Designing a nanobody against a Vitreoscilla DUF2513 protein

How does a binder hold a surface that is part helix and part loop, with greasy side chains set among polar ones? It has to shield the hydrophobic groups from water while finding new partners for any hydrogen-bonding groups it buries. That is the problem facing a nanobody (VHH) aimed at the DUF2513 domain-containing protein from Vitreoscilla.

The target sequence is: MKCDWNLIYAILLILEEKGSAALPSNQIKIEKFSTEQIHYHCQLLYEREFISGKKMSNGNEKYINIINMTWEGHEFLDSLRAEPI

The starting nanobody is: QVQLVETGGGLVQAGGSLRLSCAASGSTSDIRSVGWFRQAPGKEREFVATIMVSIGETYYADSVKGRFTISRDNGKNMVYLQMHSLKPEDTAIYYCAASPLFGATDEEEYDYWGQGTQVTVSS

Modelled complex:
Amino acid sequence: MKCDWNLIYAILLILEEKGSAALPSNQIKIEKFSTEQIHYHCQLLYEREFISGKKMSNGNEKYINIINMTWEGHEFLDSLRAEPI
Amino acid sequence: QVQLVETGGGLVQAGGSLRLSCAASGSTSDIRSVGWFRQAPGKEREFVATIMVSIGETYYADSVKGRFTISRDNGKNMVYLQMHSLKPEDTAIYYCAASPLFGATDEEEYDYWGQGTQVTVSS
């Protein structure tokens, strides 16, 4: 499964806008993207330490209960926003 | 409104090299990909290469991988397509295009287009 930077960007924007409550990755809905795609990208973000949370399992379903975007995650989001002029 | 101007097209012998330039001006704050498309006579316009301008990631059509390199000049609104090992089938009008999407490879994802520059590769 390929990394889609538009999905990375959309996930990080959602996490920036959420409050202090944890957000399970399997509850994130983004038009044009499957739950499987969203979970894969949350795993990439978790592995890069851009988000913090707990890996969860519910029967056969695995997801990340996302607590917050990390400092590194915020810096990365800002780099995606950087306007060259 | 974004304006794109291509330069660097011309006539070159097979096996030769050519560098295309794309100058962007106007309201570029929401542009996330700048790419090149080409259209040969009698064919549909096809994707060549794109670069994510903020982070420098690149994507290429299979037909040009290893021969073409897309790059961006830091501090300037310039994108380049360096072409090596040119073949007669690379003959086309090359268009610079800009997209609000990261890593856009489909023509429909590009909102702004230049007028094109002719590249002719003789055998």

All structures here are computed, and each outcome is a calculated assessment of the interface, with nothing measured. Residues are numbered sequentially along each chain, without an antibody numbering scheme. Each candidate is made from the parent, the best design so far. At first that is the starting nanobody, which the model cannot place reliably on the target.

What happens when I55V and Y59W are made together in CDR2, where neither original residue has a dependable contact? The candidate ranks about the same, and the parent stays. Val55 lies against the target's Ser79 and Trp59 against its Trp5, but these contacts bring no overall advantage.

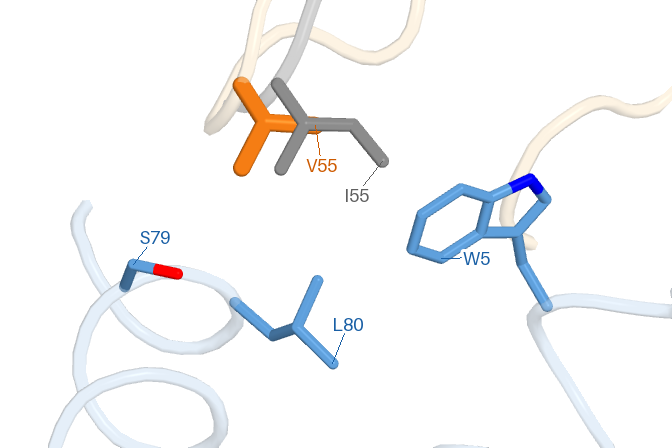
I55V is shown near target Trp5, Ser79 and Leu80, with the old side chain gray, the new one orange and target residues blue. These views use one predicted model apiece and draw its polar contacts as dashes; the discussion ignores those that don't recur across predictions.

Does F102Y help, adding a hydroxyl to a CDR3 ring whose contacts are still undefined? It ranks worse and is dropped. The nanobody's placement remains uncertain, so no contact explains the loss.

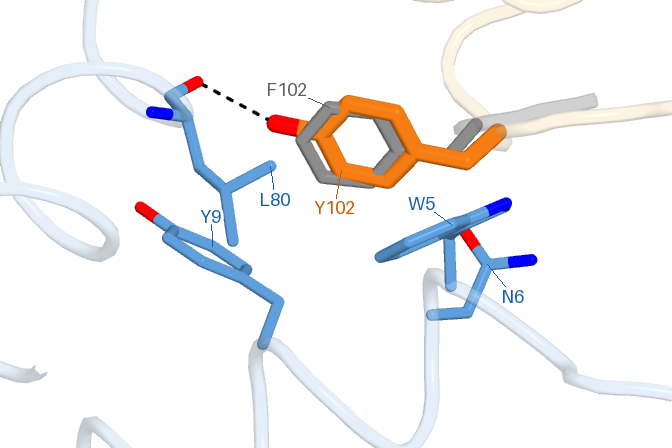
F102Y is shown with target Trp5, Asn6, Tyr9 and Leu80.

What about R32K in CDR1 with Y59F in CDR2, again replacing residues with no established partners? This candidate is more likely to bind, by the model, and becomes the parent. Lys32 rests against the target's Tyr9, while Phe59 makes no consistent contact. Lysine's flexible carbon chain may fit that ring better than arginine does, but neither mutation is tested alone, so the credit cannot be divided.

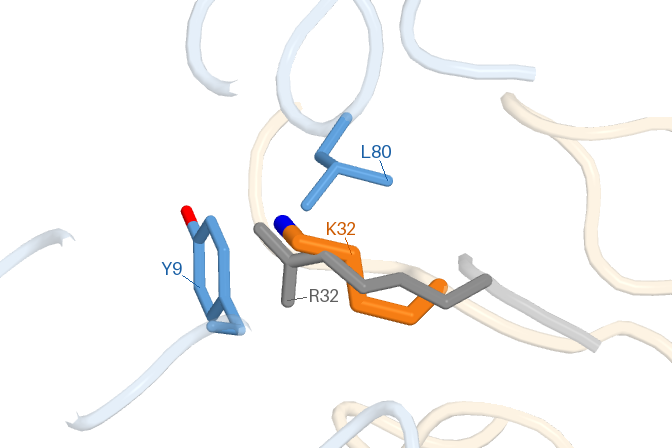
R32K appears beside target Tyr9 and Leu80.

In the new parent, Phe102 nestles among the target's Trp5, Asn6, Tyr9 and Leu80, and its backbone hydrogen-bonds to that Asn6. How does F102L fare? It is a predicted loss, and phenylalanine stays. The model no longer settles on a binding arrangement. Leucine is hydrophobic too, but probably lacks the broad, flat face that suits these aromatic neighbours.

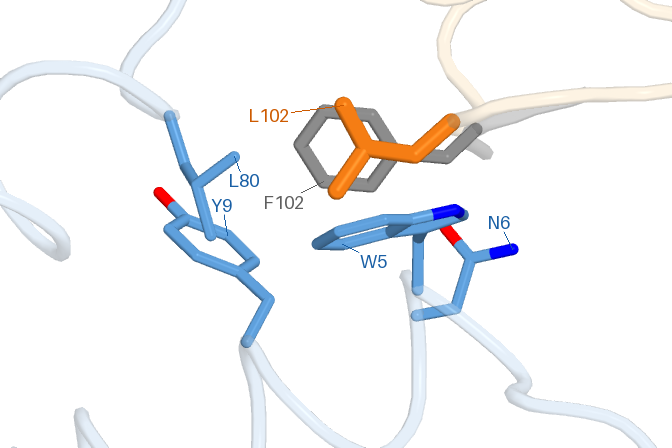
F102L is drawn among target Trp5, Asn6, Tyr9 and Leu80.

The parent's Lys32 touches the target's Tyr9, and its Ile55 touches the target's Trp5 and Leu80. What do K32L and I55L do together? The ranking holds level, and the pair is not kept. Both leucines retain their predecessors' partners, while the nanobody's Asn77 loses its hydrogen bond to the backbone of target Ile85. Contact with the tyrosine evidently needs no charge, though opposing effects could be hidden in this result.

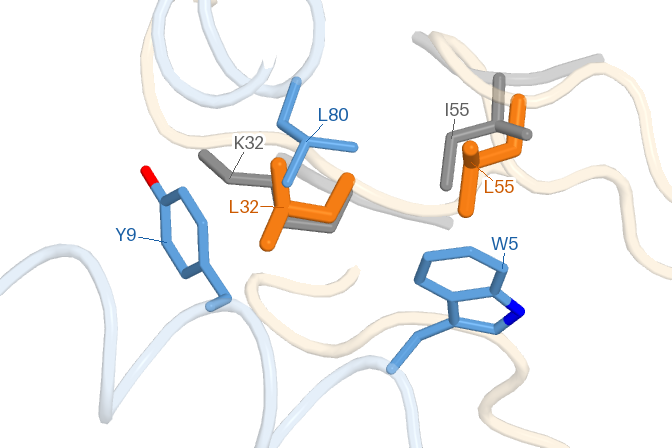
I55L and K32L are shown with target Trp5, Tyr9 and Leu80.

The parent's Ser54 touches the target's Leu80 and hydrogen-bonds to its backbone. What follows from S54E, combined with K32R beside the target's Tyr9? The predicted loss is large, and the candidate is discarded with no reliable placement. Glutamate cannot donate a hydrogen bond as serine can, and arginine may fit poorly, so either mutation could be responsible.

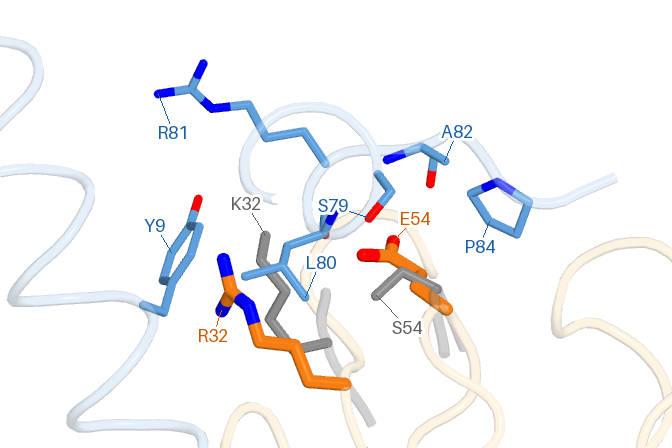
S54E and K32R appear with target Tyr9, Ser79, Leu80, Arg81, Ala82 and Pro84.

How does F102Y behave in this parent, where the ring meets the target's Trp5, Asn6, Tyr9 and Leu80? It ranks far worse and is rejected. The binding arrangement becomes uncertain, perhaps because the hydroxyl crowds the site or is buried without a partner.

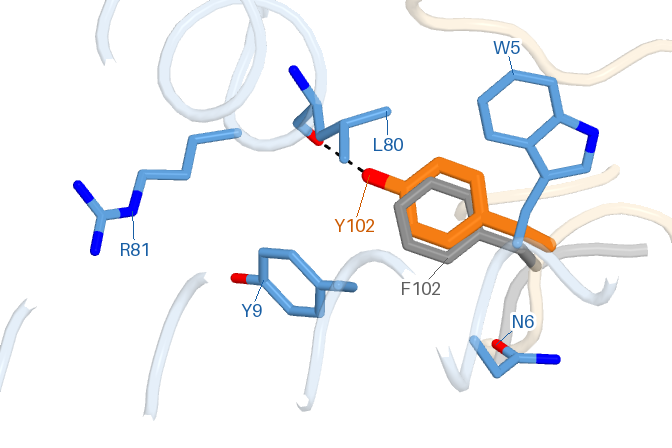
F102Y is shown near target Trp5, Asn6, Tyr9, Leu80 and Arg81.

Would F102W, offering a larger ring to those same target residues, suit the site? The candidate is predicted to bind much more weakly, so the parent stands. No dependable complex emerges. Taken with leucine and tyrosine, this suggests a space closely matched to phenylalanine's size and shape.

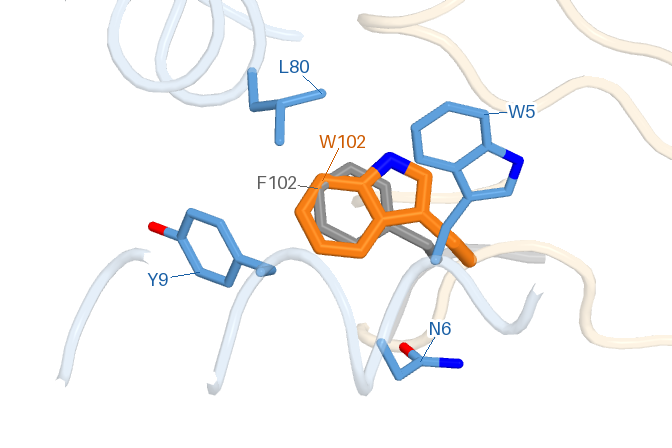
F102W is drawn with target Trp5, Asn6, Tyr9 and Leu80.

In CDR1, Thr28 lies against the target's Ile85 and hydrogen-bonds to its backbone. What is the effect of T28I? Predicted binding is essentially unchanged, and threonine stays. Ile28 only grazes the target's Pro84, and the bonds to target Ile85 from nanobody positions 28 and 77 disappear. Those bonds may be worth little in this parent, since water can substitute at an exposed chain end.

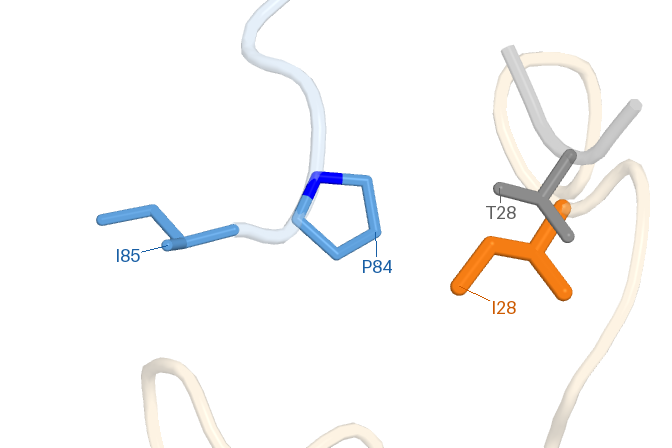
T28I appears beside target Pro84 and Ile85.

Met52 in CDR2 leans on the target's Trp5. How does M52R change matters? The modelled interface deteriorates sharply, and methionine is retained. The nanobody cannot be placed with confidence. Although arginine can stack on tryptophan, the cost of partly burying its charge may be too high here.

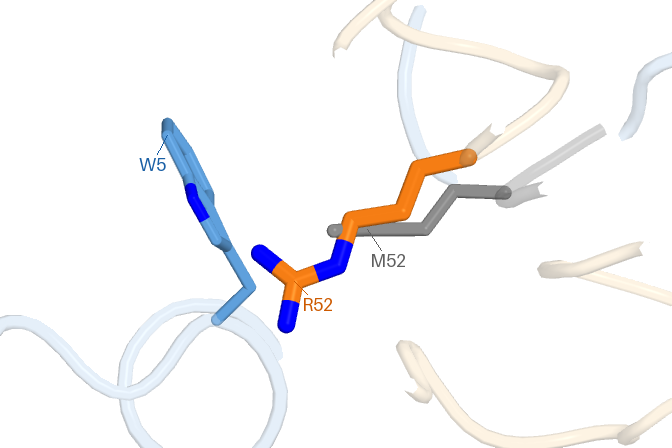
M52R is shown next to target Trp5.

The parent's Ile55 and Phe102 both touch the target's Trp5 and Leu80, with the ring also reaching its Asn6 and Tyr9. What comes of I55T with F102Y? The candidate is far less likely to bind, by the model, and is set aside. Its placement is unresolved. F102Y alone already causes a large predicted loss, so threonine's share is unknown.

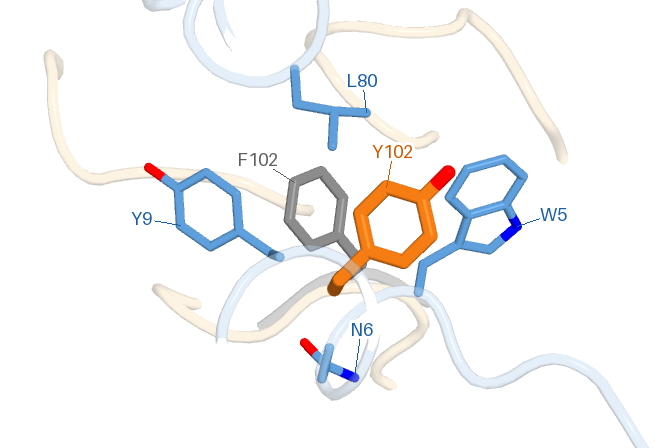
F102Y is laid onto the parent's pose, with target Trp5, Asn6, Tyr9 and Leu80.

Ser29 in CDR1 just brushes the target's Pro84. Does a negative charge, through S29D, matter? The candidate ranks alongside the parent and does not replace it. Asp29 makes the same faint contact, and the nanobody's Asn77 loses its bond to target Ile85. The new side chain probably faces mostly water.

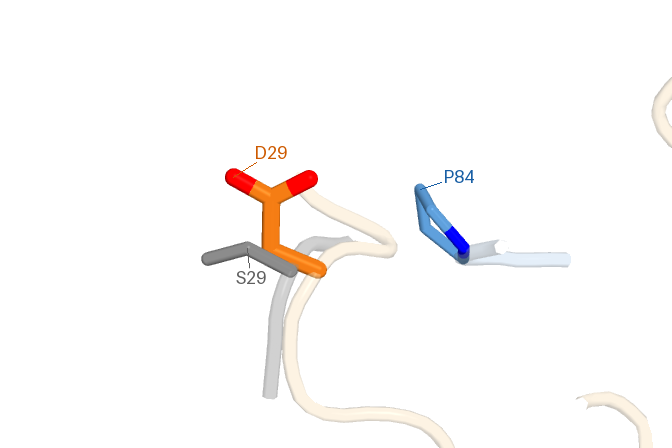
S29D is drawn near target Pro84.

What if that same lightly engaged serine takes a positive charge, through S29K? There is no appreciable predicted change, and serine stays. Lys29 skims the target's Arg81, and the nanobody's Asn77 bond is again absent. Tolerance of either charge suggests a position on the rim of the interface.

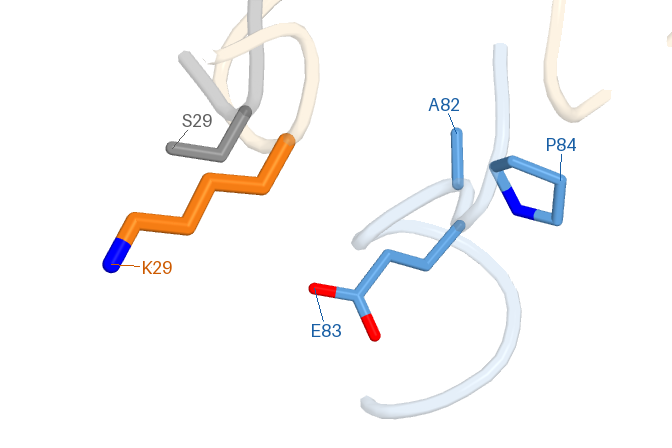
S29K is shown with target Ala82, Glu83 and Pro84.

What does T28Y do in place of the threonine that touches and hydrogen-bonds to the target's Ile85? The ranking is about level, leaving the parent in place. Tyr28 makes only glancing contact with the target's Glu83 and Pro84, and nanobody positions 28 and 77 again give up their bonds. The ring seems to find little surface to cover.

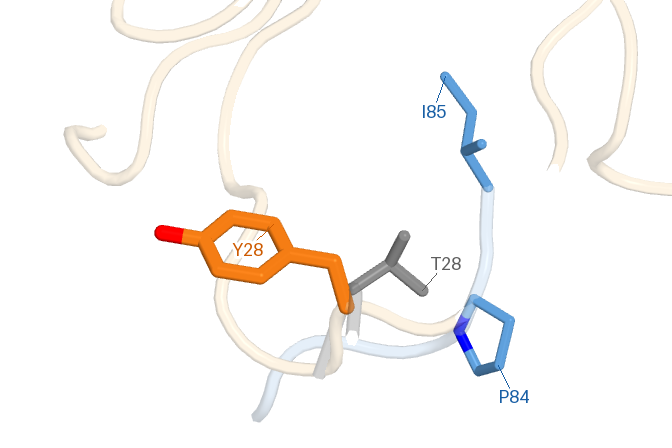
T28Y appears with target Pro84 and Ile85.

Val34 in CDR1 also meets the target's Ile85. Does the extra carbon of V34L make a difference? The candidate is about as likely to bind, by the model, and is not carried forward. Leu34 keeps the same partner, suggesting that either aliphatic side chain serves.

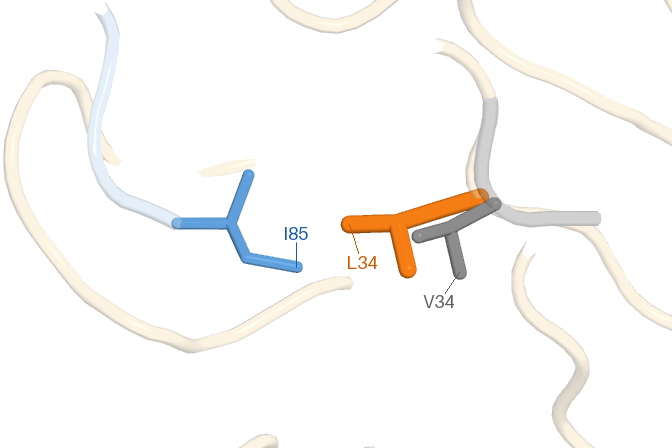
V34L is drawn beside target Ile85.

How does the nanobody respond to T28D with F102Q, altering both the threonine on target Ile85 and the ring among target Trp5, Asn6, Tyr9 and Leu80? The result is a large predicted loss, and neither is kept. No trustworthy arrangement remains. Polar glutamine is the likelier cause, given the sensitivity of position 102, although this pair cannot establish that.

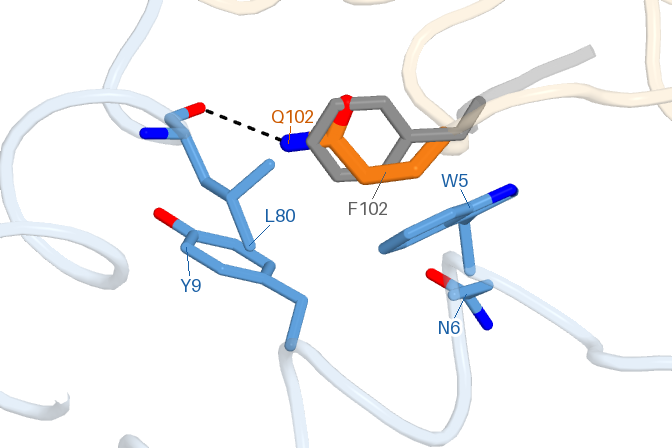
F102Q is shown among target Trp5, Asn6, Tyr9 and Leu80.

What does I55L do alone, where isoleucine touches the target's Trp5 and Leu80? It is predicted to bind more tightly and becomes the parent. Leu55 keeps those partners, while the nanobody's framework Arg72 now lies against target Ile85 and hydrogen-bonds to its backbone. Moving the side chain's branch point may let the two proteins settle together differently. The earlier level result with K32L suggests that losing Lys32 offsets this benefit.

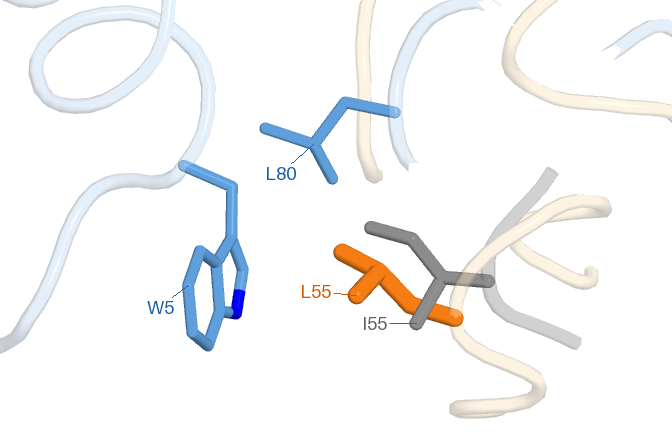
I55L appears with target Trp5 and Leu80.

In this parent, Ser29 rests against the target's Glu83. What does S29R bring? The modelled interface is neither better nor worse, so serine remains. Arg29 lightly touches the target's Arg81 and Pro84 and forms no salt bridge with the glutamate, again consistent with an exposed side chain.

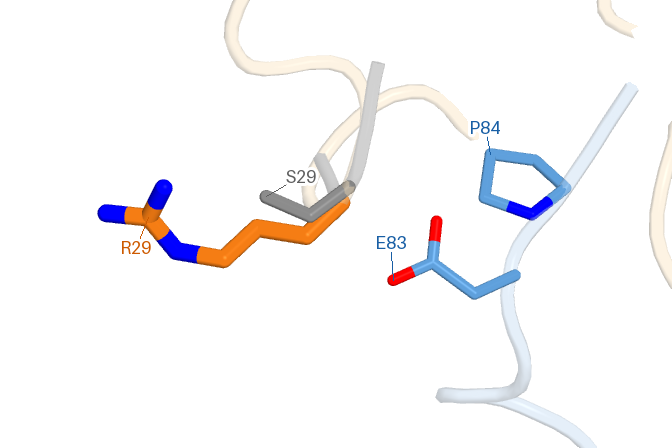
S29R is drawn near target Glu83 and Pro84.

The parent's Ser54 now only grazes the target's Ser79 and Leu80. How does S54K fare? It gives a large predicted gain and is kept. Lys54 lies along the target's Leu80, Ala82 and Ile85, and hydrogen-bonds to the target backbone at Ala82 and Pro84. Elsewhere, the backbones of nanobody Thr28 and Ser29 bond to target Glu83, and nanobody Asn77 meets target Pro84, while nanobody Ile31 leaves target Ile85. Lysine plausibly works in two ways, its carbon chain covering hydrophobic surface while its amino group reaches the loop's carbonyls.

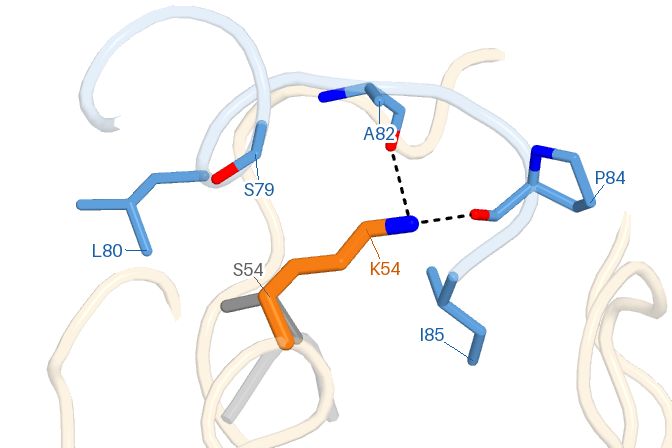
S54K is shown with target Ser79, Leu80, Ala82, Pro84 and Ile85.

This candidate is the best design overall, carrying R32K, S54K, I55L and Y59F. It ranks far better than the start, and its interface is predicted with confidence.

Its sequence is: QVQLVETGGGLVQAGGSLRLSCAASGSTSDIKSVGWFRQAPGKEREFVATIMVKLGETFYADSVKGRFTISRDNGKNMVYLQMHSLKPEDTAIYYCAASPLFGATDEEEYDYWGQGTQVTVSS

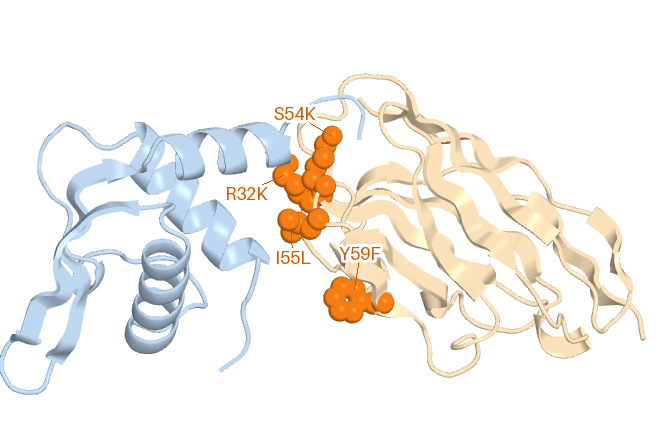
The final complex shows the target in pale blue and the nanobody in pale orange, with side chains that differ from the start as orange spheres.

On the target's helices, the predictions favor closely fitted hydrophobic side chains around Trp5, Tyr9 and Leu80. The nanobody's Phe102 is central, and its backbone bonds to target Asn6, which the neighbouring Leu101 also touches. Nanobody Met52 covers target Trp5, and Leu55, preferred over isoleucine, spans target Trp5, Phe76 and Leu80. Lysine is the best-supported choice at position 32, against target Tyr9, though its gain comes jointly with Y59F.

At the target's terminal loop, the predictions favor long side chains that can both cover nonpolar surface and donate hydrogen bonds to backbone. The nanobody's Lys54 is the clearest case, supported by framework Arg72 and Asn77. Its positions 28 and 29 bond through their own backbones in the final design and tolerate varied side chains in earlier parents, while position 34 accepts valine or leucine. The changes to avoid, by the model, are replacing Phe102, putting arginine at position 52 and, less certainly, putting glutamate at 54 or restoring arginine at 32.